# Mutating a nanobody against a DUF4936 family protein

The target is a DUF4936 family protein from a Betaproteobacteria bacterium.

Target sequence: MEHWFVYYKLPQREALALLPRLREMIDTVATATGVRARLLRKLGNETEPTTLMETYERIDDAAAFDAALRDALARAALPAAALQARRTERFGDL

Starting nanobody, numbered sequentially along the chain: DVQLQESGGGLVQAGGSLRLSCAASGSISSFYAMGWWRQAPGKEREFVARIMRSGSIGLADSVKGRFTISIDSAENTLALQMNRLKPEDTAVYYCFAFRGGLYWGQGTQVTVSS

In silico complex, binder last:
Amino acid sequence: MEHWFVYYKLPQREALALLPRLREMIDTVATATGVRARLLRKLGNETEPTTLMETYERIDDAAAFDAALRDALARAALPAAALQARRTERFGDL
Amino acid sequence: DVQLQESGGGLVQAGGSLRLSCAASGSISSFYAMGWWRQAPGKEREFVARIMRSGSIGLADSVKGRFTISIDSAENTLALQMNRLKPEDTAVYYCFAFRGGLYWGQGTQVTVSS
């Protein structure tokens, strides 16, 4: 199985404003696919920007999951800067 | 504006079987995923099964080997075959379809008595 970790840095005010849309997006994808999903904030950073992380665990079909996530991202209508900031790390089970 | 309607719920004894159906108002081939969630009284809803447009099937660990999810393209329905039912499977079962957003049925009650 694969596990995806999607992270991005945003100014704190912008990150807070986007939280409801981000929560709705990841909850929708998790509901539709059955993957375990969380939205996390990096601790221990005293200065901006804020780092957010989406985690998606137990992905059994990466191509199908990616299509679902891309469709949900499009509907979330996130600002271009937030979309450009996204970085994805993919991990597999040992 | 997709409409989903579940059917096939009811009362069954432990060890028995039920087959749930979910009829969709639009072509089911248009969705990226369809599936089932359930909610028992006083508990959070729980993922049961989904089938992706690719044909990829995901099942919750608690139902693997007992439940089978399938699509009947001719009838434009999603089905959940539930075998070797346990009292723990008692819940309202909700059909969903996903295309950017989620569409939900109204739910069908499944009750498994000991």

All structures and outcomes here are computed rather than measured, with each effect judged from a predicted interface.

Candidate 1. The mutations are Arg50→Phe/Ser54→His/Leu102→His. In CDR2, Arg50 forms a salt bridge with target Asp60 and hydrogen-bonds to the Thr33 backbone, while Ser54 hydrogen-bonds to target Asp61. In CDR3, Leu102 rests against target Thr28, Thr31 and Ala32. Adding these mutations should make binding far weaker, so the starting design stays. No reliable pose emerges, leaving the cause uncertain, though losing both a charge pair and a hydrophobic contact is plausibly costly.

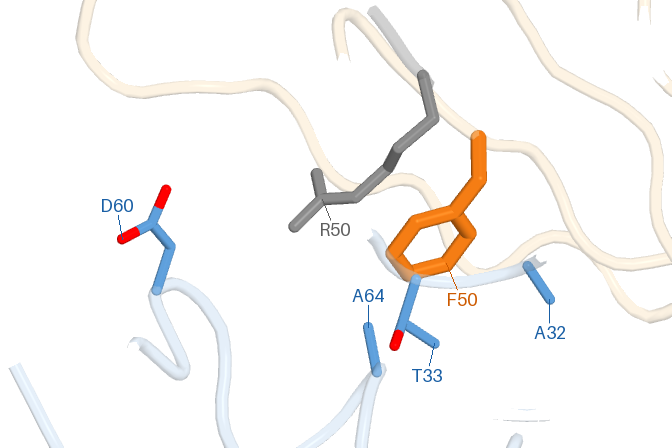
Arg50→Phe near target Thr33 and Asp60, with the old side chain gray, the new one orange and target residues blue. In every panel, a dashed line is a polar contact in that particular model; a bond that most other predictions lack is treated as absent in the text.

Candidate 2. In Tyr32→Leu/Ser54→Thr/Ile57→Thr, the CDR1 tyrosine lies against target Asp71, the serine bonds to target Asp61, and the CDR2 isoleucine grazes target Asp60. The predicted consequence is greatly strengthened binding, and all three mutations carry forward. Leu32 reaches target Ala67 and Ala68 as well as Asp71, and framework Phe47 gains target Thr33. Neither new threonine makes steady contact, and Arg50 loses its backbone hydrogen bond. Leucine may suit this alanine-rich helix, but its contribution is not isolated.

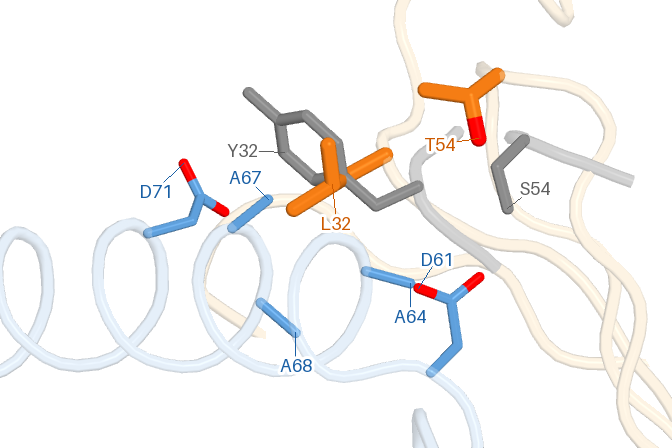
Tyr32→Leu/Ser54→Thr with target Asp61, Ala67, Ala68 and Asp71.

Candidate 3. Gly100→Leu adds a side chain to a CDR3 residue whose backbone hydrogen-bonds to target Asp71. Our model estimates essentially unchanged binding, so glycine stays. Leu100 contacts target Asp71 and Arg75 and bonds to both through its backbone, while binder Leu32 leaves the two alanines. The gains and losses may cancel.

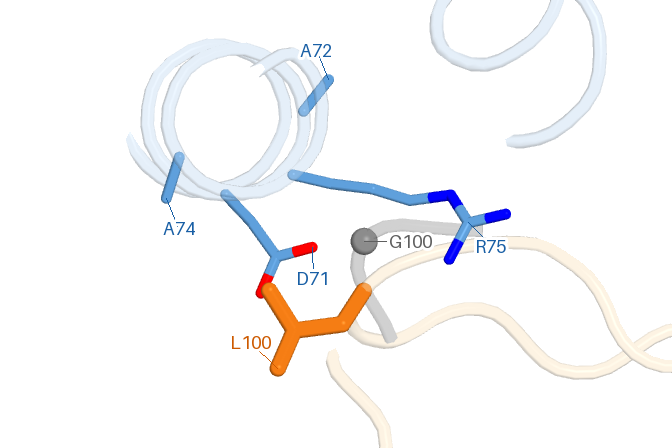
Gly100→Leu beside target Asp71 and Arg75.

Candidate 4. Met52→Phe replaces a CDR2 residue that touches target Ala64. The variant shows improved predicted binding and becomes the best design so far. Phe52 spans target Thr33, Asp61 and Ala64. Nearby, Arg50 regains its bond to the target backbone, and Ser56 again presses against target Asp61. A broad, rigid ring probably fills this surface better than flexible methionine and may steady its neighbors.

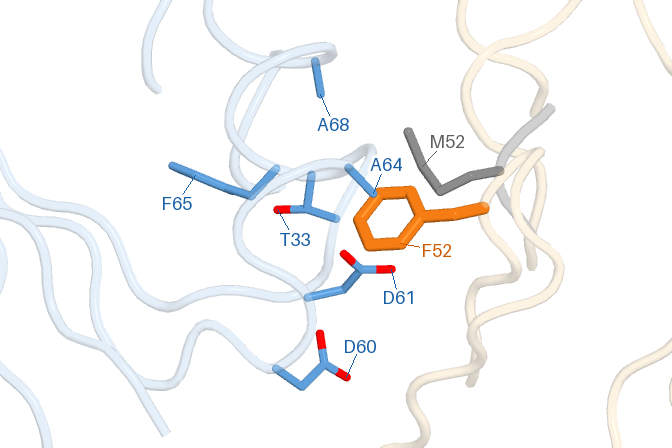
Met52→Phe among target Thr33, Asp61 and Ala64.

Candidate 5. The binder is changed by Arg50→Lys/Thr54→Phe/Gly100→Asp. Beforehand, Arg50 holds target Thr33 and Asp60, Thr54 now hydrogen-bonds to target Asp61, and Gly100 bonds to target Asp71. A large predicted impairment follows, and the set is dropped. Lys50 keeps arginine's contacts, but Phe54 has no steady partner. Asp100 adds a backbone bond to target Arg75 while placing negative charge near Asp71. Repulsion and the lost hydrogen bond could both contribute.

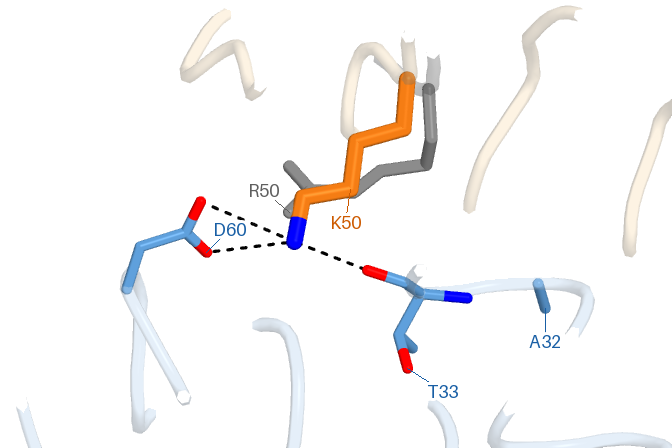
Arg50→Lys with target Ala32, Thr33 and Asp60.

Candidate 6. Phe96→Thr shrinks a CDR3 side chain resting on target Ala32. This mutation should make little difference to binding, and it is not kept. Thr96 has no steady contact and Leu102 loses target Thr28, while the Gly100 backbone gains a bond to target Arg75. The ring at position 96 appears dispensable.

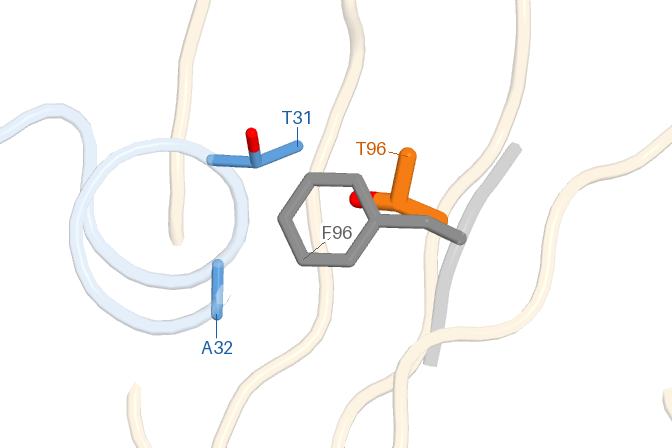
Phe96→Thr beside target Thr31 and Ala32.

Candidate 7. Arg50→Tyr/Thr54→Lys/Ser56→Arg replaces the binder's partner for target Thr33 and Asp60, plus two CDR2 hydroxyls bonded to target Asp61. The computed consequence is much weaker binding, so none carries forward. Tyr50 still touches target Thr33 but loses the backbone bond and trades the Asp60 salt bridge for a hydrogen bond. Lys54 makes no steady contact, and Arg56 forms a salt bridge with target Asp61. That new charge pair apparently cannot replace the original close-fitting network.

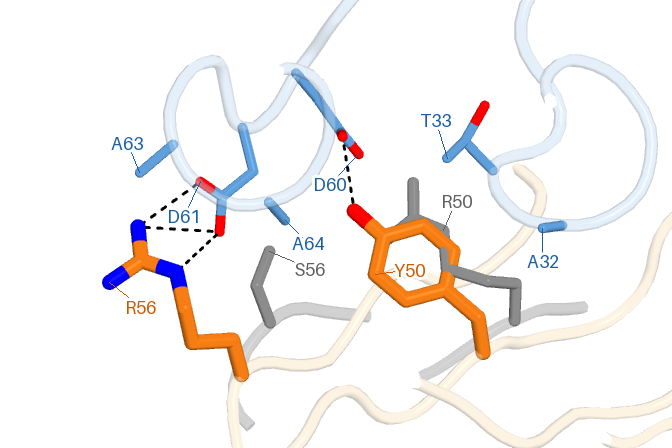
Arg50→Tyr/Ser56→Arg with target Thr33, Asp60 and Asp61.

Candidate 8. Phe96→Tyr/Arg99→His/Gly101→Ser alters CDR3, where the phenylalanine meets target Ala32 and the other two skim target Asp71 and Arg75, respectively. Our model estimates about the same binding, and the set is left behind. Tyr96 hydrogen-bonds to the target Ala32 backbone, Ser101 and the Gly100 backbone bond to target Arg75, and His99 remains marginal. Such bonds may gain little because they replace bonds to water.

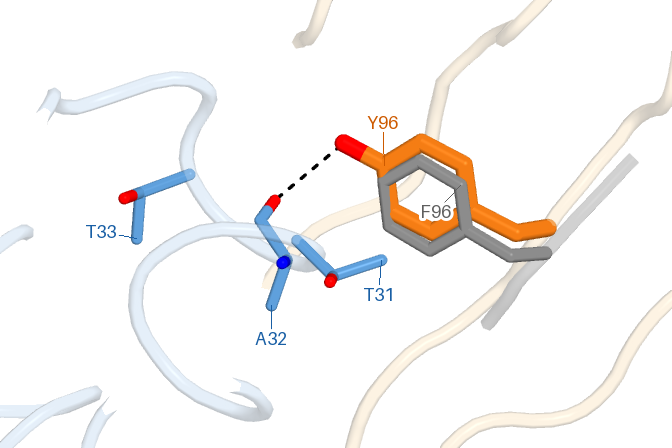
Phe96→Tyr near target Thr31, Ala32 and Thr33.

Candidate 9. Leu32→Arg/Thr54→Ser/Gly101→Pro changes residues that respectively touch target Asp71, bond to Asp61 and brush Arg75. The variant shows roughly unchanged predicted binding and is not adopted. Arg32 forms a salt bridge with target Asp71 and lies along Ala67 and Ala68, while Pro101 meets target Arg75. However, binder positions 54 and 100 lose their hydrogen bonds, perhaps offsetting those gains.

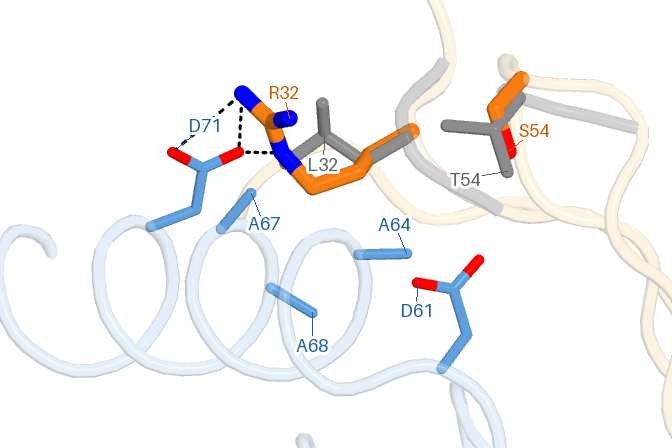
Leu32→Arg/Thr54→Ser with target Asp61, Ala67, Ala68 and Asp71.

Candidate 10. The binder is changed by Leu102→Ala, trimming the side chain that covers target Thr28, Thr31 and Ala32. What follows is a severe loss of predicted binding, so leucine stays. Ala102 scarcely reaches the two threonines, and a new contact between Phe96 and target Thr31 does not compensate. This single mutation suggests that hydrophobic bulk here anchors CDR3 to the helix.

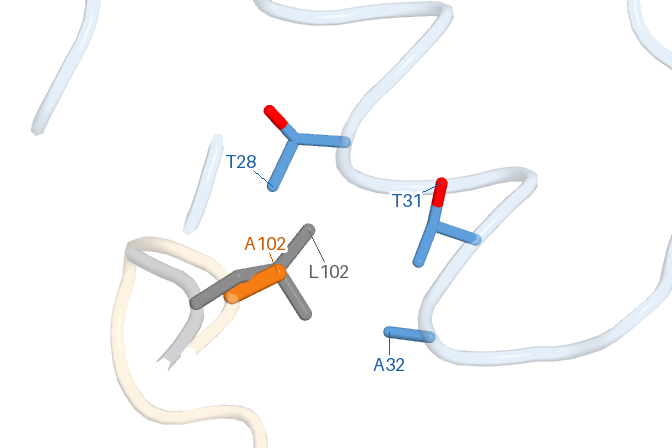
Leu102→Ala facing target Thr28, Thr31 and Ala32.

Candidate 11. Gly101→Gln extends a residue that only grazes target Arg75. Adding it should leave binding much the same, and glycine is retained. Gln101 both lies against that arginine and hydrogen-bonds to it. The cost of ordering two flexible side chains may consume the benefit.

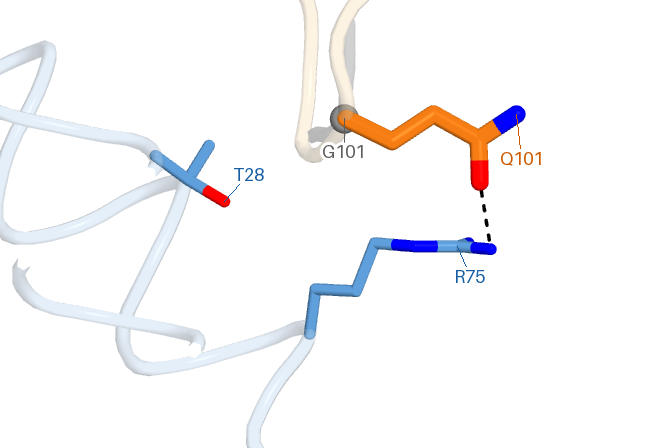
Gly101→Gln with target Thr28 and Arg75.

Candidate 12. In Phe52→Arg/Phe98→Val/Gly101→Tyr, the first ring covers target Thr33, Asp61 and Ala64, and the second, in CDR3, covers target Thr28, Ala32 and Ala68. The glycine skims target Arg75. The predicted consequence is sharply weakened binding, and the set is discarded. With no dependable pose, new contacts cannot be assigned. Removing two well-packed rings is a plausible cause, but no single mutation can be blamed.

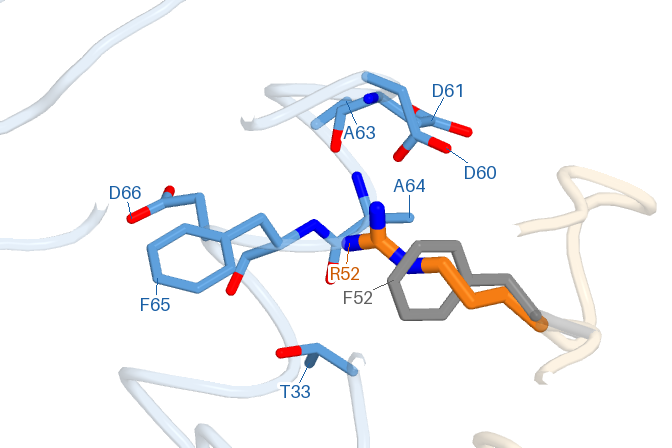
Phe52→Arg, laid onto the earlier design's pose, near target Thr33, Asp61 and Ala64.

Candidate 13. Ser30→Asn/Ser56→Thr/Gly100→Arg changes a CDR1 serine with no steady contact, a serine bonded to target Asp61, and the glycine bonded to target Asp71. Our model estimates a boost in binding, making this the best design so far. Thr56 keeps the hydrogen bond and also touches target Asp60. The Arg100 backbone bonds to target Asp71 and Arg75, Leu32 regains target Ala67, and Asn30 stays free. Threonine's extra methyl group or a better-seated CDR3 may help, though the effects cannot be separated.

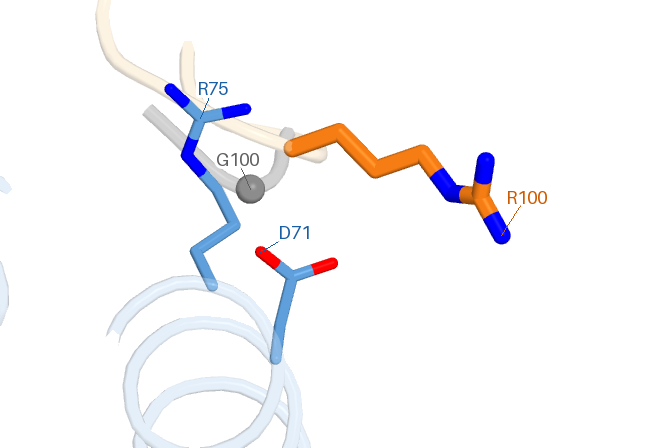
Gly100→Arg beside target Asp71 and Arg75.

Candidate 14. Phe98→Leu replaces a ring that now touches target Thr28, Ala32, Ala68 and Asp71. The variant shows similar modelled binding, and phenylalanine stays. Leu98 keeps only the two alanines, while the Gly101 backbone gains a bond to target Asp71. Covering those alanines may matter more than being aromatic.

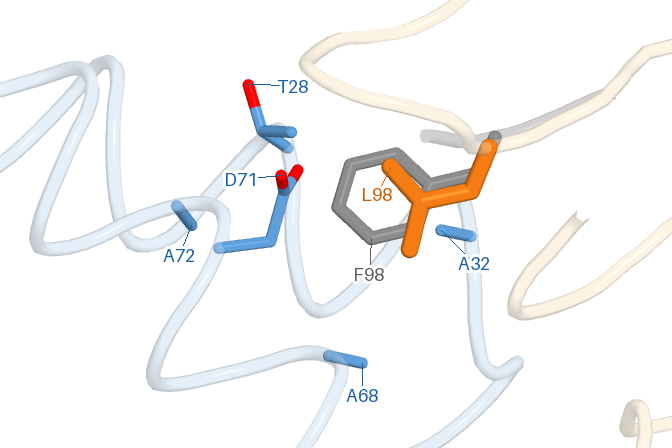
Phe98→Leu among target Thr28, Ala32, Ala68 and Asp71.

Candidate 15. The binder is changed by Arg53→Ser, at a CDR2 position without steady target contact. No net effect on binding is predicted, and arginine remains. Ser53 makes no lasting contact either, which likely explains the indifference: belonging to a CDR does not put a residue in the interface.

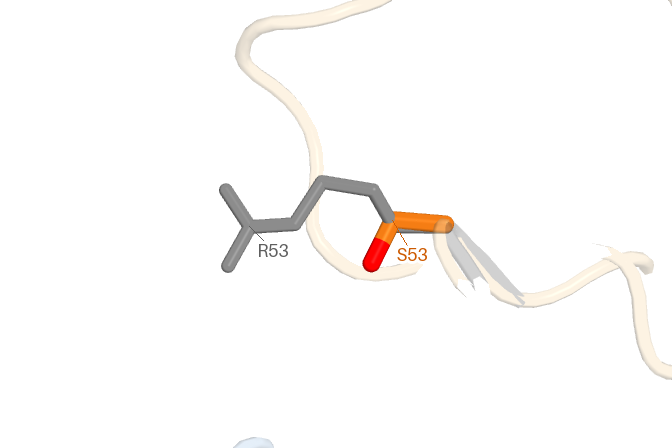
Arg53→Ser, with no target residue close enough to draw.

Candidate 16. Leu32→Tyr/Arg50→Tyr/Phe52→Thr replaces the leucine on target Ala67 and Asp71, the arginine on target Thr33 and Asp60, and the ring on target Thr33, Asp61 and Ala64. Together these should make binding far weaker, and they are dropped. The pose is too uncertain to interpret. Losing the salt bridge while altering two positions changed in earlier gains is a possible explanation.

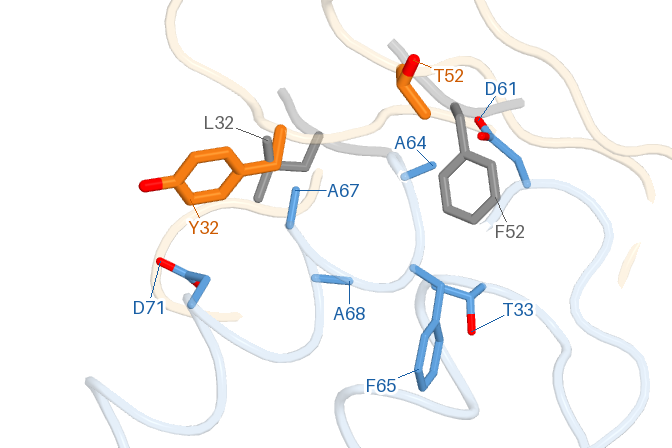
Leu32→Tyr/Phe52→Thr with target Thr33, Ala64, Ala67 and Asp71.

Candidate 17. Arg50→Ala/Thr56→Ile/Arg100→Lys changes the salt-bridge partner of target Asp60, a hydroxyl bonded to target Asp61, and the residue whose backbone holds target Asp71 and Arg75. The expected consequence is greatly weakened binding, so the best design so far stands. No trustworthy pose is available, but alanine and isoleucine lack the polar groups that engage the acidic loop, which probably contributes.

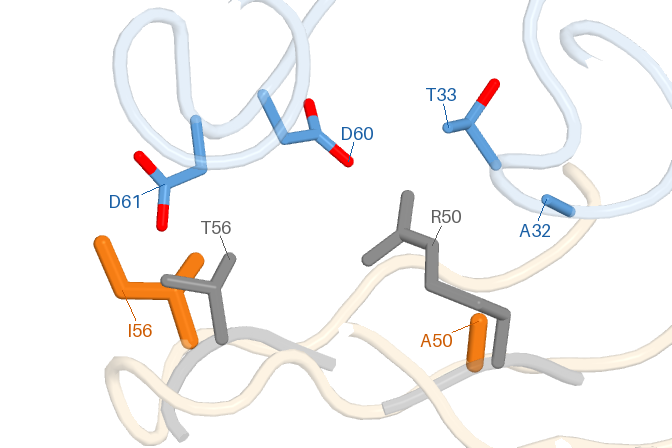
Arg50→Ala/Thr56→Ile near target Thr33, Asp60 and Asp61.

The overall best is candidate 13, predicted to bind far better than the start. It carries Ser30→Asn/Tyr32→Leu/Met52→Phe/Ser54→Thr/Ser56→Thr/Ile57→Thr/Gly100→Arg.

Final sequence: DVQLQESGGGLVQAGGSLRLSCAASGSISNFLAMGWWRQAPGKEREFVARIFRTGTTGLADSVKGRFTISIDSAENTLALQMNRLKPEDTAVYYCFAFRRGLYWGQGTQVTVSS

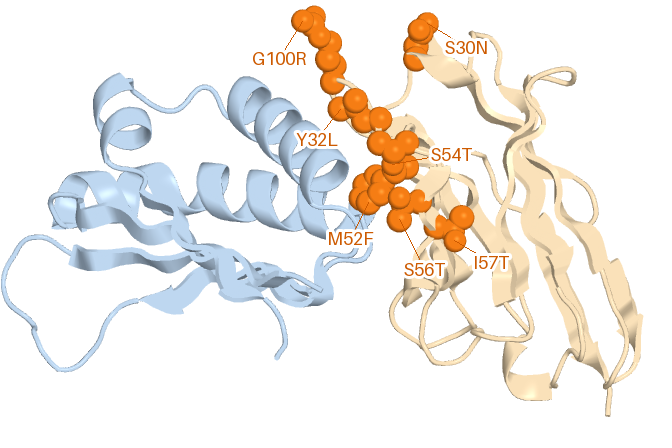
The final complex, with the target pale blue, the binder pale orange and side chains that differ from the start as orange spheres.

For this target, the predictions favor hydrophobic cover over its alanines and threonines. The clearest evidence is for a leucine-sized side chain at binder position 102 and a phenylalanine ring at 52. Position 98 accepts phenylalanine or leucine, and position 32 accommodates leucine or, alongside other mutations, arginine. Framework Trp37 and Trp104 cover target Thr31, and Phe47 covers target Gly34, though none of these is varied.

At the target's Asp60 and Asp61 loop, the predictions favor binder Arg50 with small hydroxyl side chains at 54 and 56. Every candidate replacing Arg50 fares far worse, although each also carries other mutations. Position 100 hydrogen-bonds through its backbone and accepts several side chains, while 53, 96 and 101 tolerate change without clear benefit.

The predictions argue against shrinking Leu102, stripping the rings from 52 and 98 together, disrupting the CDR2 polar network and, more tentatively, placing an acidic residue beside target Asp71. Extra contacts with target Arg75 alone are not expected to tighten binding.